Biochemist: How does a nanobody grip a helical surface where greasy side chains lie among charged ones? The target is a hemerythrin family protein from a Rhodocyclaceae bacterium.

Target: MPLIEWNASMATGHMEIDAQHTVLVAILNRLHDSIQAGEGEATTALVLKELIEYTRYHFRSEEALMVHIPSEVAQAHKNNHARLIQQVREFEAQCERGEIHPSELLDFLKDWLLLHITGTDKQLASALNKERQPA

Starting nanobody: EVQLVESGGGLVQAGGSLRLSCAASGFILELFSVYWYRQAPGKEREWVAAISSSGSTLYADSVKGRFTISRDNSKNTVYLQMNSLKPEDTAVYYCNVNAFDDDGNAGDYWGQGTQVTVSS

Predicted complex (target, then binder):
Amino acid sequence: MPLIEWNASMATGHMEIDAQHTVLVAILNRLHDSIQAGEGEATTALVLKELIEYTRYHFRSEEALMVHIPSEVAQAHKNNHARLIQQVREFEAQCERGEIHPSELLDFLKDWLLLHITGTDKQLASALNKERQPA
Amino acid sequence: EVQLVESGGGLVQAGGSLRLSCAASGFILELFSVYWYRQAPGKEREWVAAISSSGSTLYADSVKGRFTISRDNSKNTVYLQMNSLKPEDTAVYYCNVNAFDDDGNAGDYWGQGTQVTVSS
């Protein structure tokens, strides 16, 4: 059973953002499955690393789309990205030292990803759609 | 309407303890990750501790072992127990939640802050 089940209410209406969100959900579900199945520390660590790297790619992709939207909206979104990346780096380091379990980090990533998909990126997608209106 | 109210700050001697509270109204804290941040004079705001919707906790290295974040969902409140306080813990402490407003827009909500002063 997937941790997050993708559904139409999660779509932002922006094709590139939505495609990347489905990949993020799939990797998050794969991490959950790895932990639940007891696939071993090396396998689970590889899936966690894949999730973190795809998240960084996703953020860069969104930030590249922001060049033509109002600077206040773009900066707020970039600030949220920077906060998450800083937190995830610290959490990953604690996992590597054996101080927290990957399932604890998964809990925070799940909470964040759901809010990002259903709220923050819908706001970004709306701003991008207004920018596409012809002059 | 969404509100976060911090309380429990004050003046304390080094080595002492304080417990901060963050009470929420207008939404259910249980559904979201809740963060404590602090800002010392002349410094940037930094995160301190976090608790997930499922109860997992994380701490910044500078406070690990001394601070404990907890949640009482029946009171819609999150706490920060601060032990073995040092002068460098002096700051305004804020709680933070990213949640939805009544119109479904994502919002970044902060309380007003509570001052913690640790004297040597």
């Amino acid at each position: 059973m997937p941790l997050i089940e993708w559904n139409a209410s999660m779509a932002t209406g922006h094709m590139e953002i939505d495609a990347q969100h489905t990949v993020l959900v799939a990797i998050l579900n794969r991490l959950h499955d790895s932990i639940q199945a007891g696939e071993g520390e090396a396998t689970t660590a590889l899936v966690l690393k894949e999730l973190i790297e795809y998240t960084r790619y996703h953020f860069r992709s969104e930030e590249a789309l922001m060049v033509h939207i109002p600077s206040e909206v773009a900066q707020a979104h970039k600030n949220n990205h920077a906060r998450l990346i800083q937190q995830v780096r610290e959490f990953e380091a604690q996992c590597e030292r054996g101080e927290i379990h990957p399932s604890e980090l998964l809990d925070f990533l799940k909470d964040w990803l759901l809010l990002h998909i259903t709220g923050t990126d819908k706001q970004l997608a709306s701003a991008l759609n207004k920018e596409r209106q012809p002059a | 309407e969404v509100q976060l109210v911090e309380s429990g700050g004050g003046l304390v001697q080094a080595g002492g303890s304080l417990r901060l509270s963050c009470a929420a109204s207008g939404f259910i804290l249980e559904l979201f990750s809740v963060y404590w941040y602090r800002q010392a004079p002349g410094k940037e705001r930094e995160w301190v501790a976090a608790i997930s919707s499922s109860g997992s906790t994380l701490y910044a290295d500078s406070v690990k072992g001394r601070f404990t974040i907890s949640r009482d969902n029946s009171k819609n409140t999150v706490y920060l127990q601060m032990n073995s306080l040092k002068p460098e813990d002096t700051a305004v402490y804020y709680c933070n939640v990213n949640a939805f407003d009544d119109d479904g827009n994502a919002g970044d909500y902060w309380g007003q802050g509570t001052q913690v002063t640790v004297s040597s």

Structural biologist: It has to complement both. The binder's CDR2 meets target D107, F108 and D111, its CDR3 lies over target L115, and its framework reaches target F91. Numbering is sequential along each chain, not an antibody scheme. All structures and outcomes here come from computation, not from measurement.

Biochemist: What comes of changing the binder's I to F at position 51 and A to Y at position 106?

Structural biologist: Computed binding goes down. Position 51 only grazes target F108 either way. Binder Y106 adds contact with target L115 but loses alanine's backbone hydrogen bond to target Q123, a possible cost, though neither change is isolated.

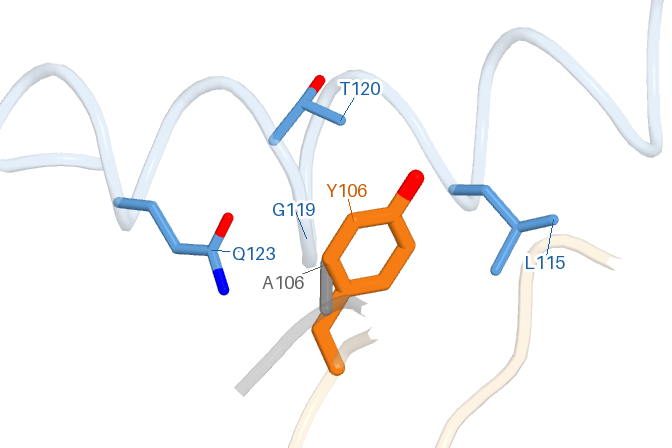
A to Y at position 106, old side chain gray and new orange, with target L115, G119, T120 and Q123 in blue. Throughout, dashed lines are the polar contacts of just the one model drawn; only those that persist from model to model count as bonds in the text.

Biochemist: And T to Y at position 57?

Structural biologist: Predicted affinity is essentially unchanged, so the starting design stays. Both residues merely skim target E104 and F108.

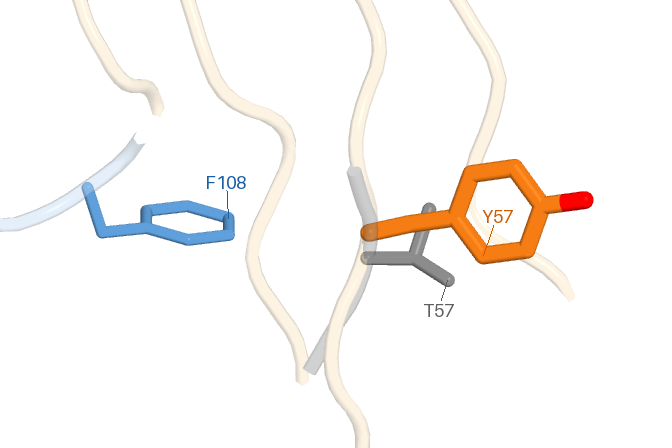
T to Y at position 57, with target F108.

Biochemist: What about I to Y at position 51 with Y to D at position 59?

Structural biologist: The pair is predicted to weaken binding greatly. Binder I51 originally brushes target F108, and the Y59 backbone hydrogen-bonds to target Q94. The mutant cannot be placed reliably, so contacts offer no explanation.

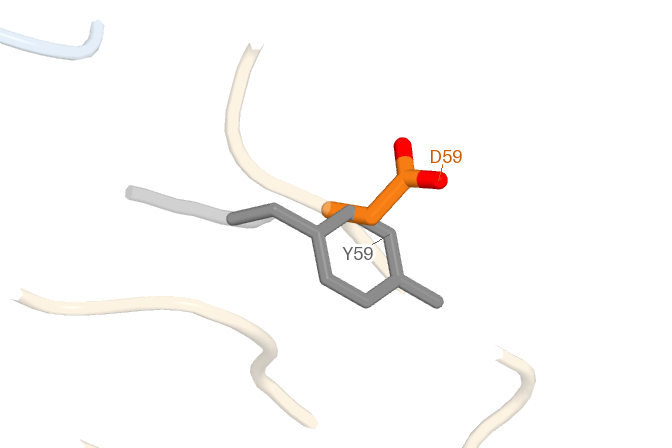
Y to D at position 59, with no target residue near enough to draw.

Biochemist: S to Y at position 53, plus F to S at position 100?

Structural biologist: That is computed to be unfavorable. Binder Y53 gains a hydrogen bond to target K110 but gives up serine's hydrogen bonding to D111. In CDR3, S100 loses the ring's packing against target L115, T118 and G119. Either loss could matter.

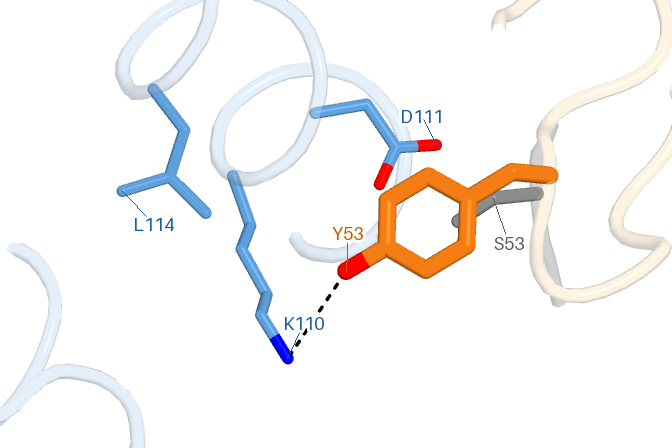
S to Y at position 53, with target K110, D111 and L114.

Biochemist: How about I to M at position 51 and N to L at position 105?

Structural biologist: Computed binding goes up, making this the best design so far. The old residues graze target F108 and Q123 respectively, and neither replacement makes a lasting contact. Binder Y37 also stops packing against target R83, so the contacts leave the gain unexplained.

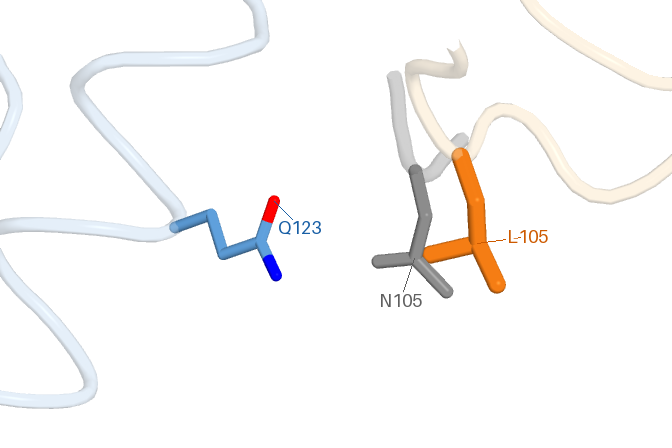
N to L at position 105, with target Q123.

Biochemist: From there, S to H at position 53 and N to L at position 98?

Structural biologist: Predicted affinity is much lower. Binder position 98 still rests against target L115, but H53 hardly reaches target D111, which serine holds through backbone and side chain. Losing those hydrogen bonds is a plausible cause, though the leucine may contribute.

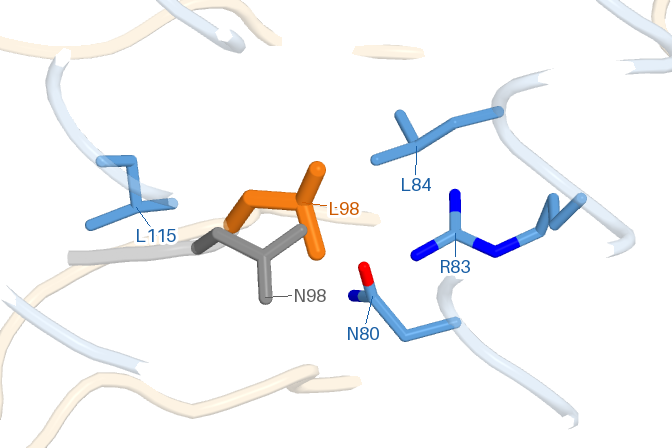
N to L at position 98, with target N80, R83, L84 and L115.

Biochemist: S to N at position 52, together with A to P at position 106?

Structural biologist: Computed binding falls sharply, and no dependable complex emerges. Beforehand, binder S52 nestles against target D107 and F108, and A106 against target G119 and T120. Asparagine adds bulk and proline constrains the backbone, so either might spoil the fit.

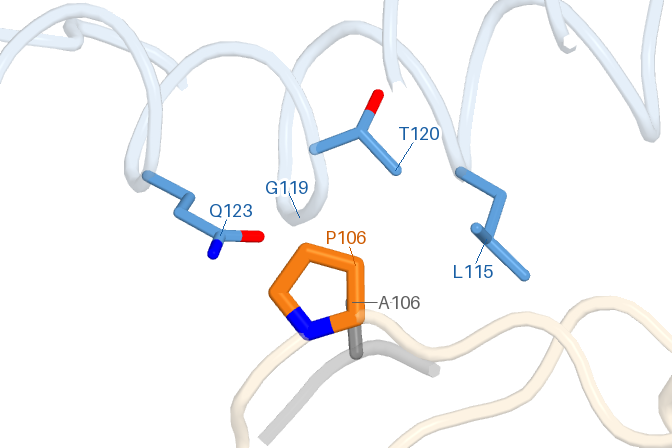
A to P at position 106, overlaid on the earlier pose, with target L115, G119, T120 and Q123.

Biochemist: What does N to Q at position 98 do alone?

Structural biologist: It is predicted to strengthen binding and is carried forward. Binder Q98 keeps the contact with target L115, while the A106 backbone regains a hydrogen bond to target Q123. The longer amide may let CDR3 settle better.

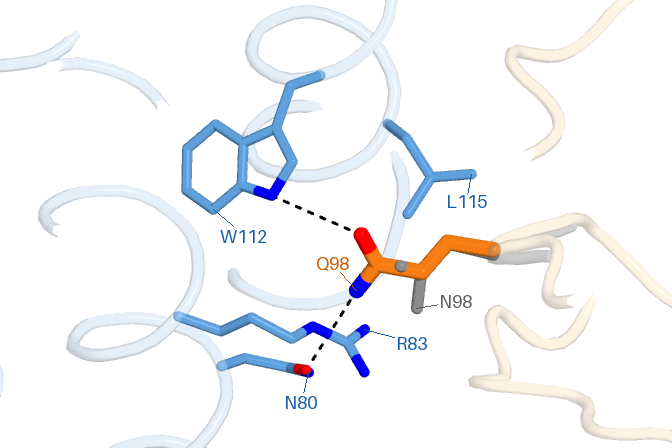
N to Q at position 98, with target N80, R83, W112 and L115.

Biochemist: And S to G at position 33 with S to Q at position 56?

Structural biologist: This mutant is computed to be strongly unfavorable. Binder G33 loses packing against target F108 and a hydrogen bond to D111, while Q56 touches target D107 without serine's hydrogen bond. Binder D61 also loses its salt bridge to target R97, suggesting a wider shift.

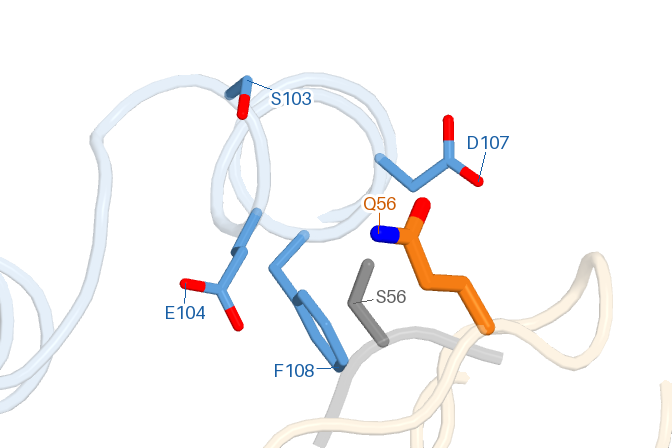
S to Q at position 56, with target S103, E104, D107 and F108.

Biochemist: A to I at position 50 and S to R at position 52?

Structural biologist: Predicted affinity is far lower, with no trustworthy placement. Both original residues lie against target F108, where larger ones may not fit.

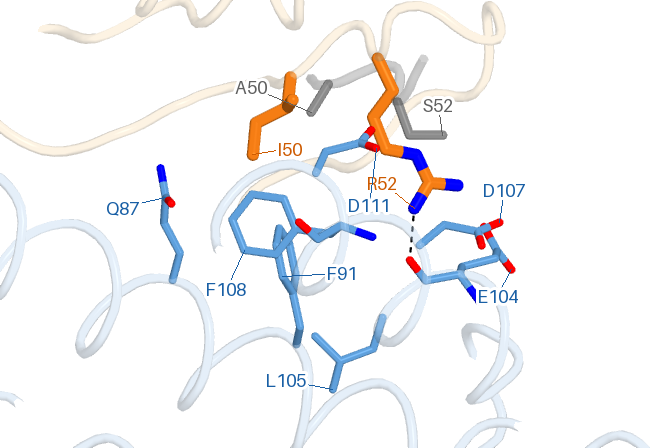
A to I at position 50 and S to R at position 52, with target residues including F91, D107 and F108.

Biochemist: What about just S to G at position 56?

Structural biologist: Computed binding drops steeply. Serine lies against target E104 and D107 and hydrogen-bonds to the latter, whereas glycine only brushes target F108. The hydroxyl probably helps anchor CDR2, though glycine's flexibility could also hurt.

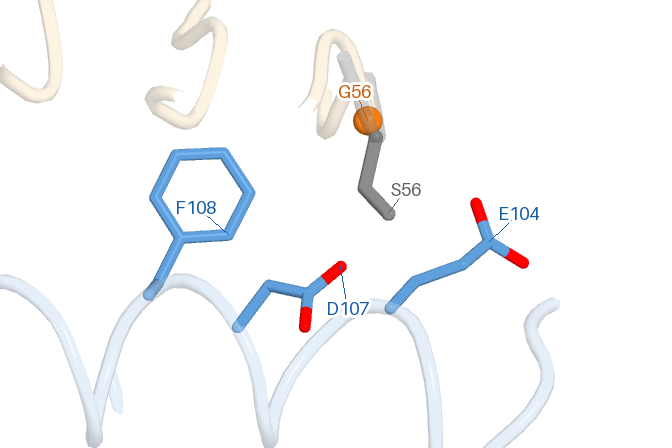
S to G at position 56, with target E104, D107 and F108.

Biochemist: And S to K at position 52?

Structural biologist: That alone is predicted to weaken binding severely, leaving the binder's placement uncertain. Lysine could in principle pair with target D107, but serine's niche beside D107 and F108 seems too tight.

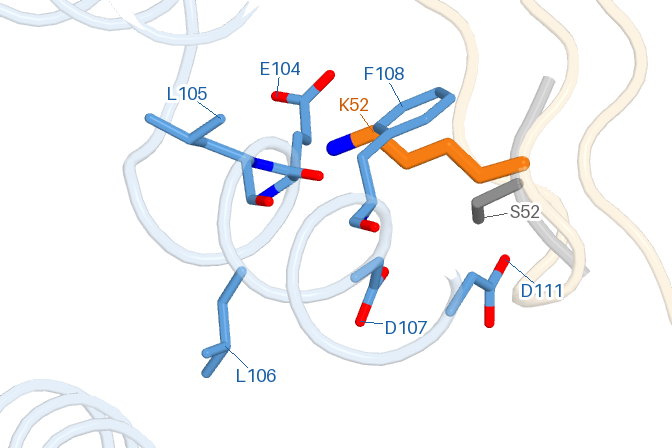
S to K at position 52, overlaid on the earlier pose, with target residues including D107, F108 and D111.

Biochemist: S to R at position 52, now with S to L at position 56?

Structural biologist: Computed binding is again far lower, without a reliable structure. Both serines normally contact target D107. Arginine may crowd it, and leucine's side chain cannot supply the hydrogen bond from position 56.

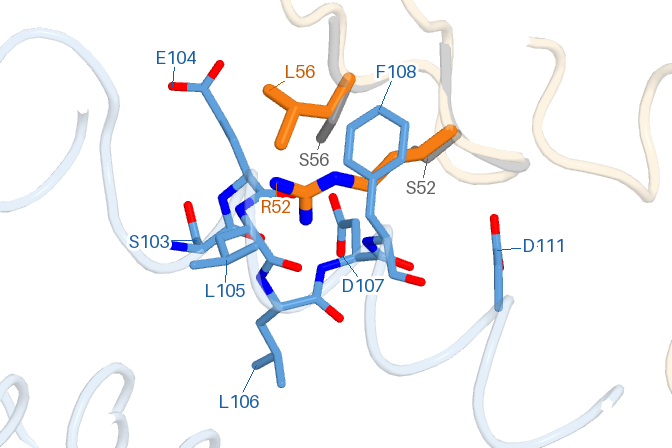
S to R at position 52 and S to L at position 56, overlaid on the earlier pose, with target residues including E104, D107 and F108.

Biochemist: How does S to Q at position 52 fare?

Structural biologist: It is computed to be highly unfavorable, and no convincing arrangement replaces serine's fit against target D107 and F108. Glutamine is neutral, which points to size more than charge.

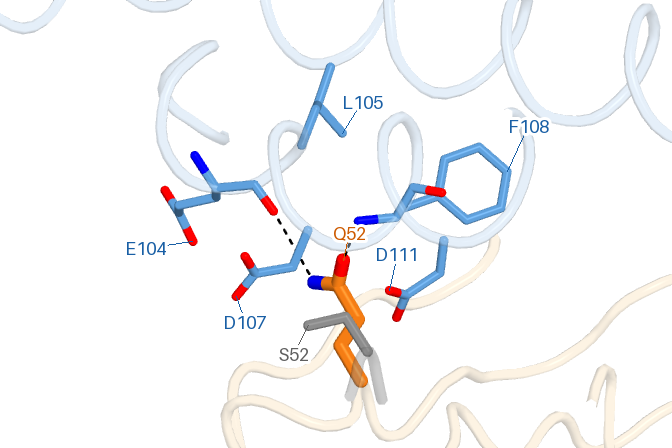
S to Q at position 52, with target residues including D107, F108 and D111.

Biochemist: S to N at position 33 and S to D at position 54?

Structural biologist: Predicted affinity drops a long way. These serines hydrogen-bond to target D111 and D107 respectively. The new aspartate might repel that acidic patch, but the mutant's geometry is too uncertain to tell.

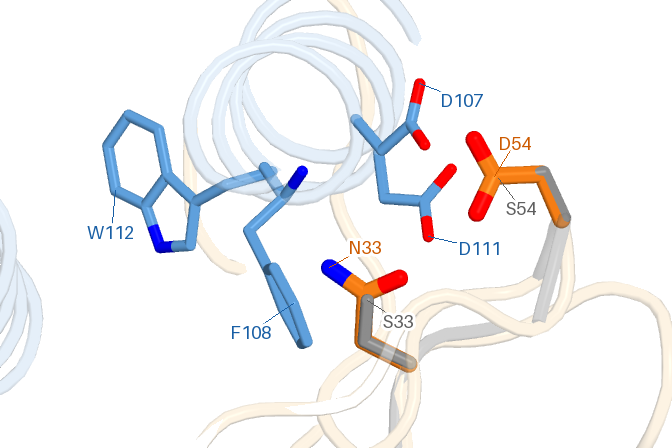
S to N at position 33 and S to D at position 54, overlaid on the earlier pose, with target D107, F108, D111 and W112.

Biochemist: And L to I at position 58 with F to L at position 100?

Structural biologist: Together they are predicted to strengthen binding, and both are kept. Binder I58 retains leucine's hydrophobic contacts with target F91, I100 and F108. Binder L100 keeps only target L115, against which binder F32 and Q98 no longer pack. A better shape match is possible, but the contacts don't establish why.

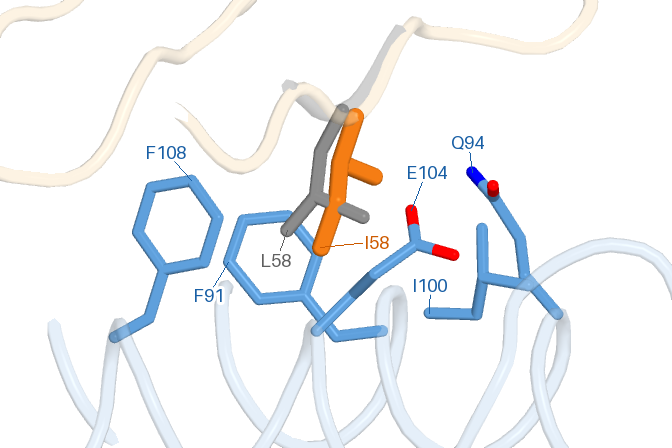
L to I at position 58, with target F91, Q94, I100, E104 and F108.

Biochemist: Which design is best overall?

Structural biologist: That one, carrying M51, I58, Q98, L100 and L105. Its predicted affinity is far higher than the starting design's, and its interface is modelled with confidence.

Final nanobody: EVQLVESGGGLVQAGGSLRLSCAASGFILELFSVYWYRQAPGKEREWVAAMSSSGSTIYADSVKGRFTISRDNSKNTVYLQMNSLKPEDTAVYYCNVQALDDDGLAGDYWGQGTQVTVSS

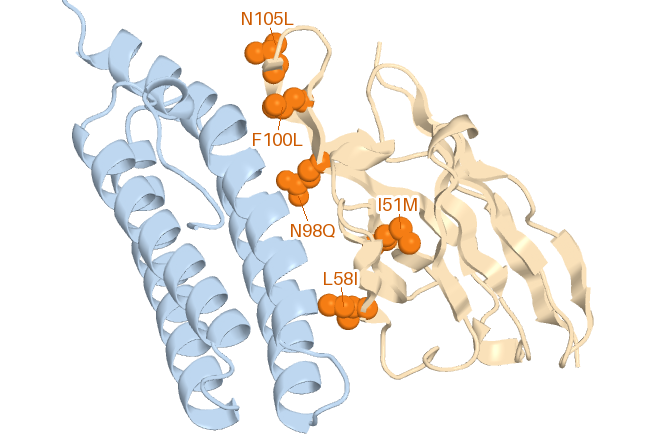
The final complex, target pale blue and binder pale orange, with side chains that differ from the start as orange spheres.

Biochemist: So what does this target want from a binder?

Structural biologist: The predictions favor small residues around target D107, F108 and D111: binder A50 and S52 for close packing, and serines at 33, 53, 54 and 56 for hydrogen bonds. They favor glutamine at 98 and, as a pair, aliphatic I58 against the target's F91 patch and L100 against target L115.

The modelled interface also retains binder W47 against target F91, the A106 backbone bond to target Q123, and salt bridges from binder D61, K64 and D108 to target R97, E99 and R83 respectively, although no mutant probes W47 or those charges. Above all, the predictions argue against enlarging position 52 or stripping hydrogen-bonding serines from the acidic patch.